# A minibinder against a Pseudomonas MEKHLA domain-containing protein

The target was a MEKHLA domain-containing protein from Pseudomonas.

Target sequence: MLGPDLASRLLEIDEAYFRHTGKHLPMAIPGAPIDLQWVHERAPYGLLAHDGSDQPRFIYANEQAQKCFDYPLEDFIGLVSELSSPPTQRASRQYYLDRVRRAGYSFNYQGERFSRSGQTFQIFDGEIWELSPPGSVVRAGQASLFWLTEVEIKTAKHRH

Starting binder: MLRRIAYEFFREAFGDALERGNARLLRAVRERRDGRRYYVFEFEFVNEDGDIYIYKFRVPIRRR

Predicted complex (target, then binder):
Amino acid sequence: MLGPDLASRLLEIDEAYFRHTGKHLPMAIPGAPIDLQWVHERAPYGLLAHDGSDQPRFIYANEQAQKCFDYPLEDFIGLVSELSSPPTQRASRQYYLDRVRRAGYSFNYQGERFSRSGQTFQIFDGEIWELSPPGSVVRAGQASLFWLTEVEIKTAKHRH
Amino acid sequence: MLRRIAYEFFREAFGDALERGNARLLRAVRERRDGRRYYVFEFEFVNEDGDIYIYKFRVPIRRR
Repeated sequence: MLGPDLASRLLEIDEAYFRHTGKHLPMAIPGAPIDLQWVHERAPYGLLAHDGSDQPRFIYANEQAQKCFDYPLEDFIGLVSELSSPPTQRASRQYYLDRVRRAGYSFNYQGERFSRSGQTFQIFDGEIWELSPPGSVVRAGQASLFWLTEVEIKTAKHRH
Repeated sequence: MLRRIAYEFFREAFGDALERGNARLLRAVRERRDGRRYYVFEFEFVNEDGDIYIYKFRVPIRRR
């Protein structure tokens, strides 16, 4: 069961995602009611958030992200988020962050990332979004989701 | 068998949906791209409103 601080953080992340996309975060059954525990514990995608400071630090990681990056949550929170990227990928990462600052949302976020043990892995089909509500003077940071495989999600017209 | 690999790979995330009949595996194949091999798995999900969603995953096959 999620603690109240994690649940509150995840709700903030999902609400911001909905503001930008019109959809909730991917769930175990598409279109099902939001299941924050599944997103945190079982989702096959990584979910991250960092604060809005001048050198952003991670403020949330789901268990998939903790696995890929090889950081338990308590060690993940507070890490400088730029350091999760290999030096050769930092310009590419900054490109996506700049797009989010201008537009509030960006897609096709992809590239190599760097685990604590020094292993690299590829992320696919990622999305990044601003956490601050429209009109807020508070810079709440940004969240992202990313997949460890290429993924395509299509809706089909249902039949009578 | 590729179908068993698909179910094993997604059991944690989607096992409940598969067990309840809200999801089924449509296709499982091997694919080669740029000298690397992949599994390609396509899942159909049906929500309570009857809407149909297709998830397609391309999963790298790691060397051992």

All structures and binding effects here are computed estimates, untested by experiment.

Step 1. The binder mutation p.Asp16Glu lengthened an acid in helix 2 that formed a salt bridge with target Arg42. Once it was made, the binder was predicted to grip about as tightly as the starting design, which remained the reference. Glu16 kept the charge but found no lasting partner.

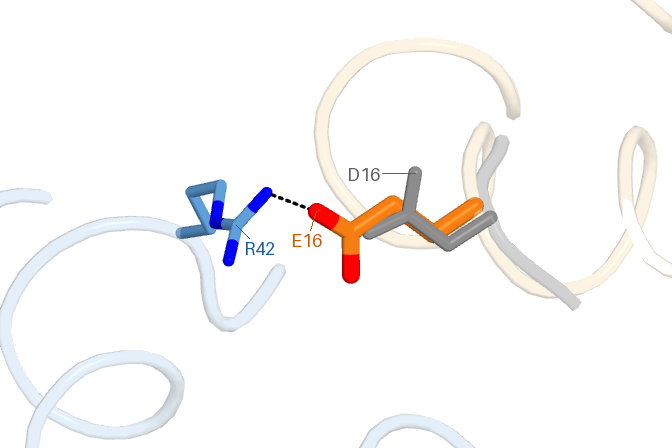
Binder p.Asp16Glu near target Arg42, with the old side chain gray, the new one orange and target residues blue. In every panel, a dashed line is a polar contact in that particular model; the description keeps to bonds found in a majority of the models.

Step 2. Next came p.Ala13Arg+p.Phe45Val+p.Val59Thr. Ala13 had touched target Trp38 and Pro44, Phe45 target Pro30, and Val59 target Thr149. Here the mutations raised predicted binding, giving a new reference. Arg13 kept Pro44, Val45 met Ile29, and Thr59 only grazed Thr149. Binder Phe14 traded target Trp38 for Trp147, and binder Asp16 gained a hydrogen bond to Trp38. The interface had apparently resettled, and no single mutation could take the credit.

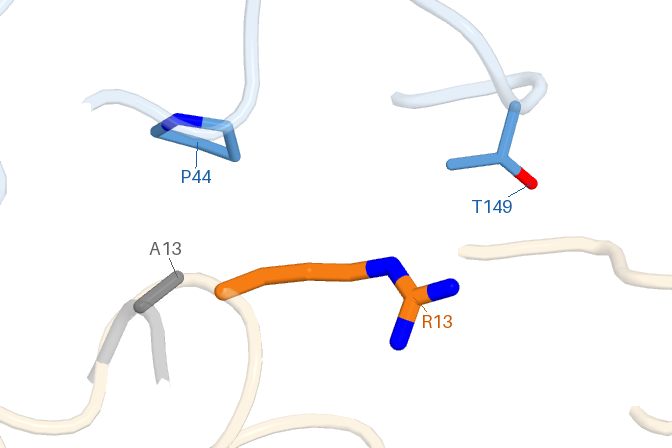
Binder p.Ala13Arg with target Pro44 and Thr149, the old binder laid onto the new pose.

Step 3. With p.Ile54Ala, binder strand 3 lost an isoleucine that paired backbones with target Lys154 and leaned on Ala156. Versus the reference, the variant was predicted to bind worse, and it could not be placed reliably. Alanine favors strands poorly, so it may have weakened the pairing.

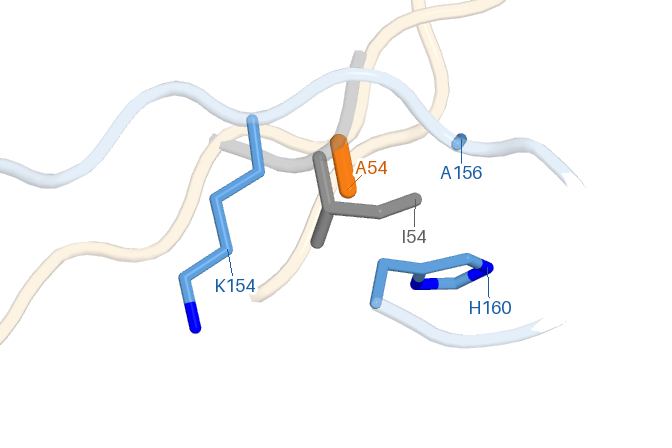
Binder p.Ile54Ala with target Lys154, Ala156 and His160.

Step 4. The set p.Ile52Phe+p.Ile54Phe+p.Arg58Ser altered three residues whose backbones paired with target Ala156, Lys154 and Glu150, respectively. Arg58 also formed a salt bridge with Glu150. Once these were made, the predicted grip was far looser than the reference's, and the binding mode was uncertain. Two bulky rings, the lost charge, or both could have been responsible.

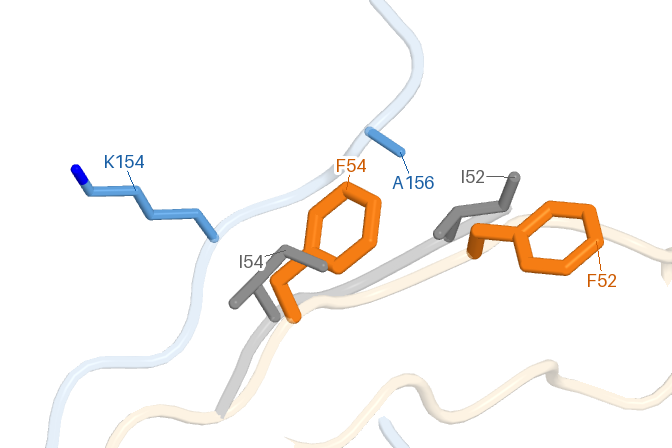
Binder p.Ile52Phe+p.Ile54Phe with target Lys154 and Ala156.

Step 5. In p.Ala17Asp+p.Tyr53Val, the alanine had rested on target Ile29 and the tyrosine on Pro30, Ile153 and Thr155. Here the pair sharply lowered predicted binding, leaving no dependable model of the complex. A charge beside Ile29 and the loss of a broad ring could each have spoiled this largely nonpolar patch.

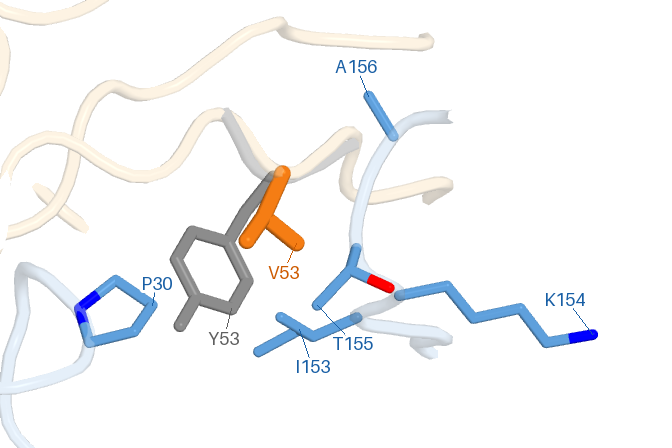
Binder p.Tyr53Val laid onto the earlier pose, with target Pro30 and Ile153 through Ala156.

Step 6. The pair p.Arg13Met+p.Arg58Asn removed one arginine lying against target Pro44 and another bridging to Glu150. Versus the reference, it was predicted to bind about equally well, and it was not kept. Met13 added target Trp147 and Thr149, while Asn58 retained the backbone bonds without the salt bridge. A gain may have offset a loss.

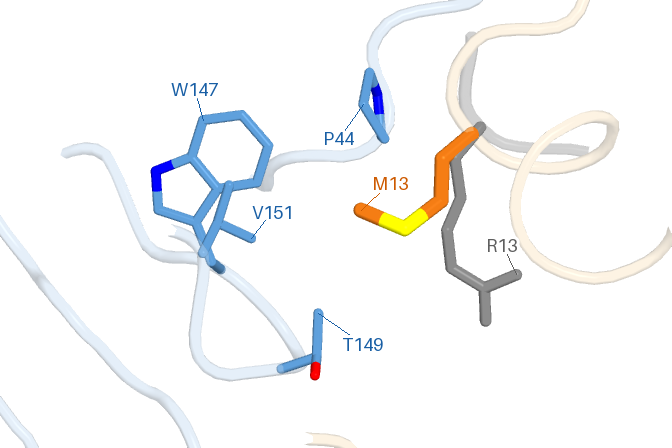
Binder p.Arg13Met with target Pro44, Trp147, Thr149 and Val151.

Step 7. Then came p.Asn22Phe+p.Tyr53Phe+p.Phe57Ile. Asn22 had touched target Ile29, Tyr53 target Pro30, Ile153 and Thr155, and Phe57 target Val151. Once these were made, the modelled grip was looser than the reference's. Phe22 found no stable partner, Phe53 exchanged Thr155 for Ile29, and Ile57 shifted to Thr149. Binder Asn47 also lost its hydrogen bond to target Pro30, so the cost may have been shared.

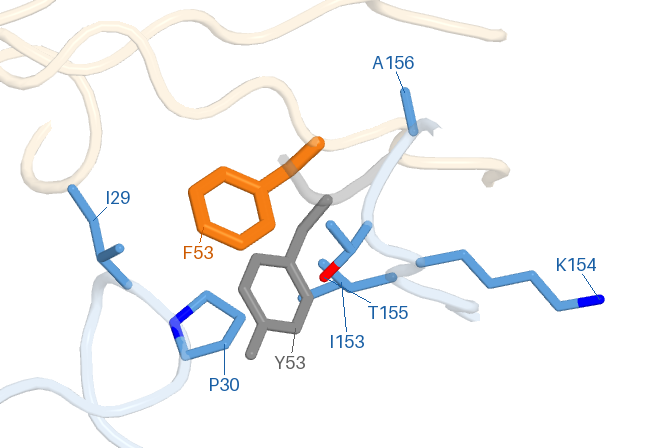
Binder p.Tyr53Phe with target Ile29, Pro30 and Ile153 through Ala156.

Step 8. In p.Asp16Glu+p.Phe57Val+p.Thr59Val, the aspartate had bonded to target Trp38 and Arg42, the phenylalanine had covered Val151, and the threonine had brushed Thr149. Here the mutations greatly lowered predicted binding, and no trustworthy arrangement emerged. Losing the ring at 57 was a plausible cause, consistent with step 7, though neither step isolated it.

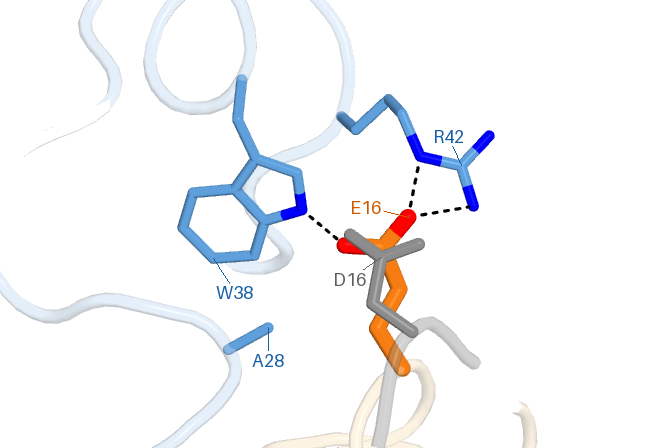
Binder p.Asp16Glu with target Ala28, Trp38 and Arg42.

Step 9. Now p.Asp16Glu was made alone, where the aspartate held target Trp38 and Arg42. Versus the reference, it was predicted to bind far better, and it became the new reference. Glu16 kept both polar bonds and also nestled against Ala28 and Trp38. The mutation had been neutral in step 1, so its extra methylene apparently paid off only in the setting created by step 2.

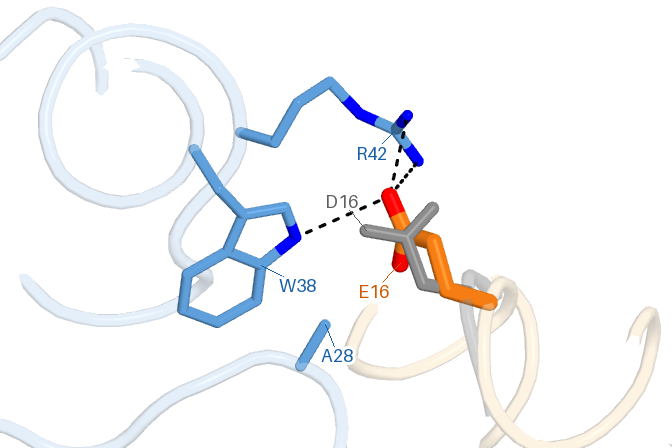
Binder p.Asp16Glu beside target Ala28, Trp38 and Arg42.

Step 10. The mutation p.Lys56Arg changed a strand 3 residue whose backbone paired with target Glu152. Once it was made, the predicted grip was about as tight as before, and the reference stood. Arg56 made the same backbone contact, which presumably suited either basic side chain.

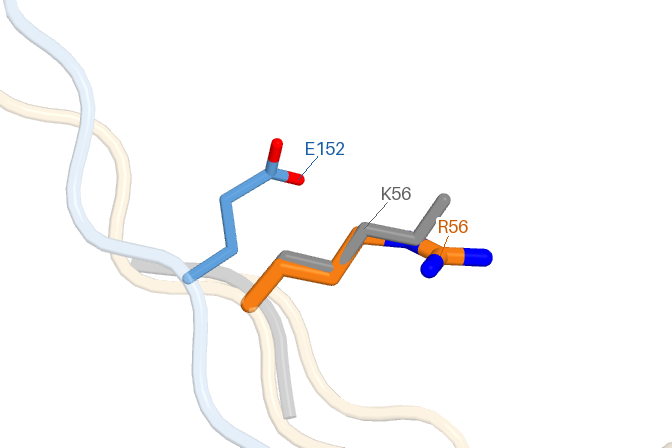
Binder p.Lys56Arg with target Glu152.

Step 11. By itself, p.Arg58Asn removed the arginine that lay along target Glu150 and paired with its charge. Here the mutation lowered predicted binding. Asn58 preserved the backbone bonds to target Thr149 and Glu150 but lost the salt bridge. That loss likely mattered, and Met13 may have masked it in step 6.

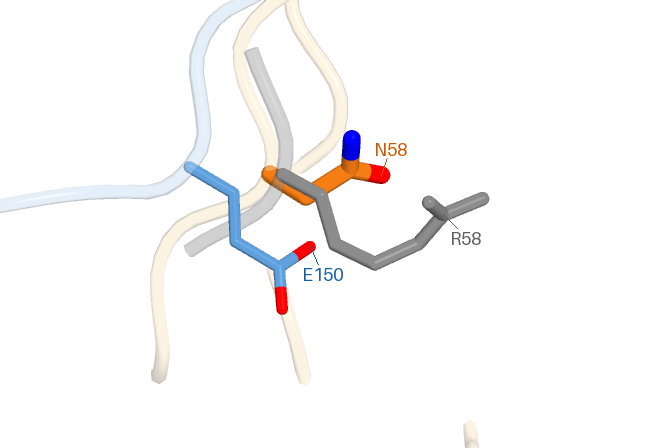
Binder p.Arg58Asn with target Glu150.

Step 12. With p.Tyr55Arg, the binder gave up a ring seated against target Pro30 and Ile153. Versus the reference, the variant was predicted to bind far worse, with no reliable placement. A flexible, charged side chain was probably a poor substitute between those nonpolar residues.

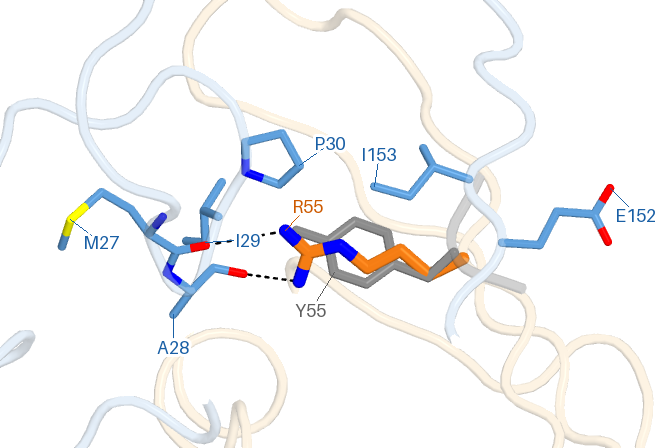
Binder p.Tyr55Arg with target Met27 through Pro30, Glu152 and Ile153.

Step 13. In p.Phe9Tyr+p.Ile52Ala, the phenylalanine of helix 1 had contacted target Thr149, and the isoleucine Ala156 and His158. Once both mutations were made, the computed grip was looser than the reference's. Tyr9 only skimmed Thr149, and Ala52 kept just its backbone bond to Ala156. Reduced packing at either site could explain the decline.

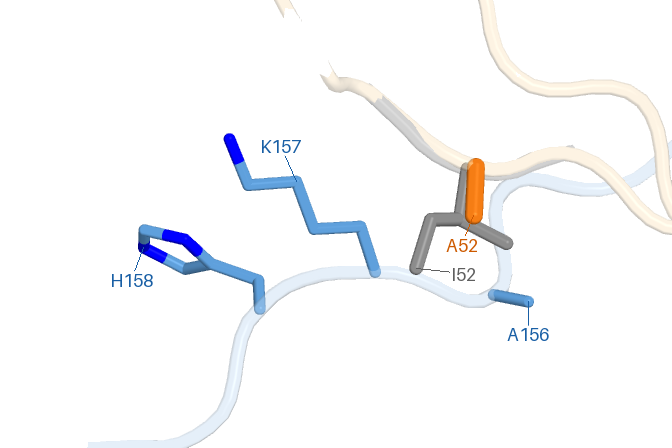
Binder p.Ile52Ala with target Ala156, Lys157 and His158.

Step 14. The mutation p.Ile54Lys replaced the isoleucine that paired with target Lys154 and touched Ala156. Here it kept predicted binding roughly steady, and the reference was unchanged. Lys54 retained only the backbone pairing, so the Ala156 contact seemed dispensable. A long side chain may support this strand better than alanine did in step 3.

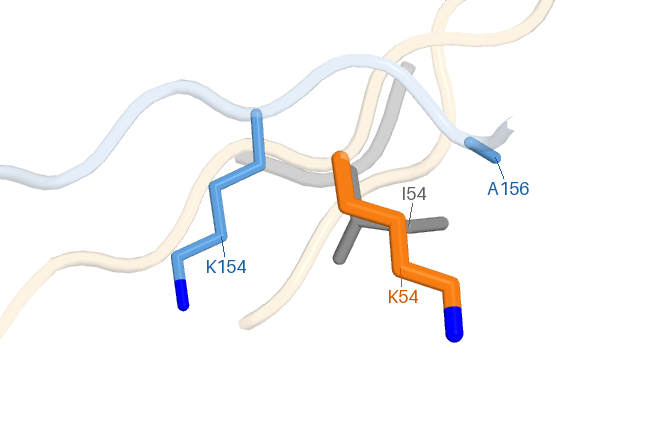
Binder p.Ile54Lys with target Lys154 and Ala156.

Step 15. The set p.Ile52Leu+p.Tyr55Arg+p.Arg58Tyr changed the residues facing target Ala156 and His158, Pro30 and Ile153, and Glu150, respectively. Versus the reference, it was predicted to bind far worse, and its position was unresolved. Arg55 alone had produced a similar loss, so little could be learned about the other two mutations.

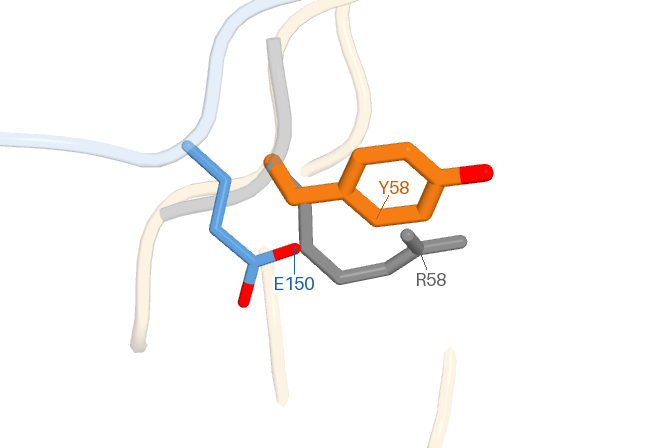
Binder p.Arg58Tyr laid onto the earlier pose, with target Glu150.

Step 16. The pair p.Glu48Asp+p.Lys56Arg changed a loop residue with no persistent target contact and the backbone partner of target Glu152. Once both were made, the binder was predicted to grip more tightly, and it became the reference. Neither residue gained a contact, so the contacts did not explain the improvement. Since Arg56 alone had been neutral, Asp48 or the combination was probably responsible.

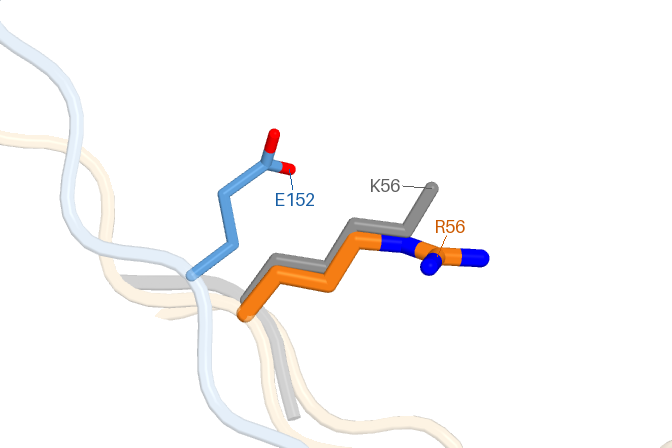
Binder p.Lys56Arg beside target Glu152.

Step 17. In p.Phe9Gln+p.Arg33Asn+p.Arg58Glu, the phenylalanine had lightly touched target Thr149, and both arginines had formed salt bridges with Glu150. Here the mutations steeply lowered predicted binding, and the complex could not be modelled with confidence. Removing both positive partners and setting an acid beside Glu150 probably turned attraction into repulsion, although Gln9 may have contributed.

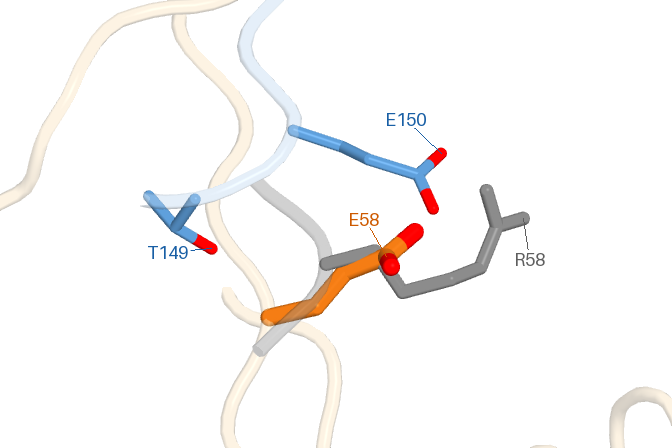
Binder p.Arg58Glu laid onto the earlier pose, with target Thr149 and Glu150.

The best design was the reference from step 16, carrying p.Ala13Arg+p.Asp16Glu+p.Phe45Val+p.Glu48Asp+p.Lys56Arg+p.Val59Thr. It had a confidently modelled interface and was predicted to bind far better than the starting design.

Final binder: MLRRIAYEFFRERFGEALERGNARLLRAVRERRDGRRYYVFEFEVVNDDGDIYIYRFRTPIRRR

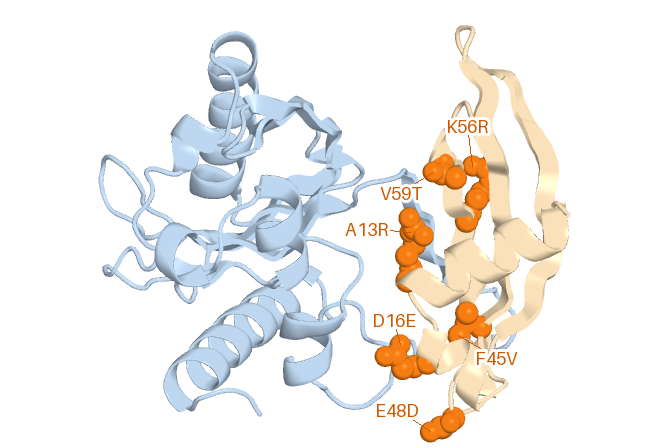
The final complex, with the target pale blue, the binder pale orange and side chains that differ from the start as orange spheres.

The predictions favored a binder strand whose residues 52, 54, 56 and 58 paired backbones with target Ala156, Lys154, Glu152 and Glu150. Along it, they favored Tyr55 against target Pro30 and Ile153 and, less certainly because those mutations came in groups, isoleucine at 52 and rings at 53 and 57. Position 54 accepted isoleucine or lysine, and 56 lysine or arginine.

Target Glu150 was best served by positive charge from binder Arg58, accompanied by Arg33. Target Trp38 and Arg42 favored glutamate at binder 16, provided the step 2 mutations were present. The predictions argued against alanine at 54, arginine at 55 and removing the positive charge at 58, and against assuming that a mutation neutral in one design would stay neutral in the next.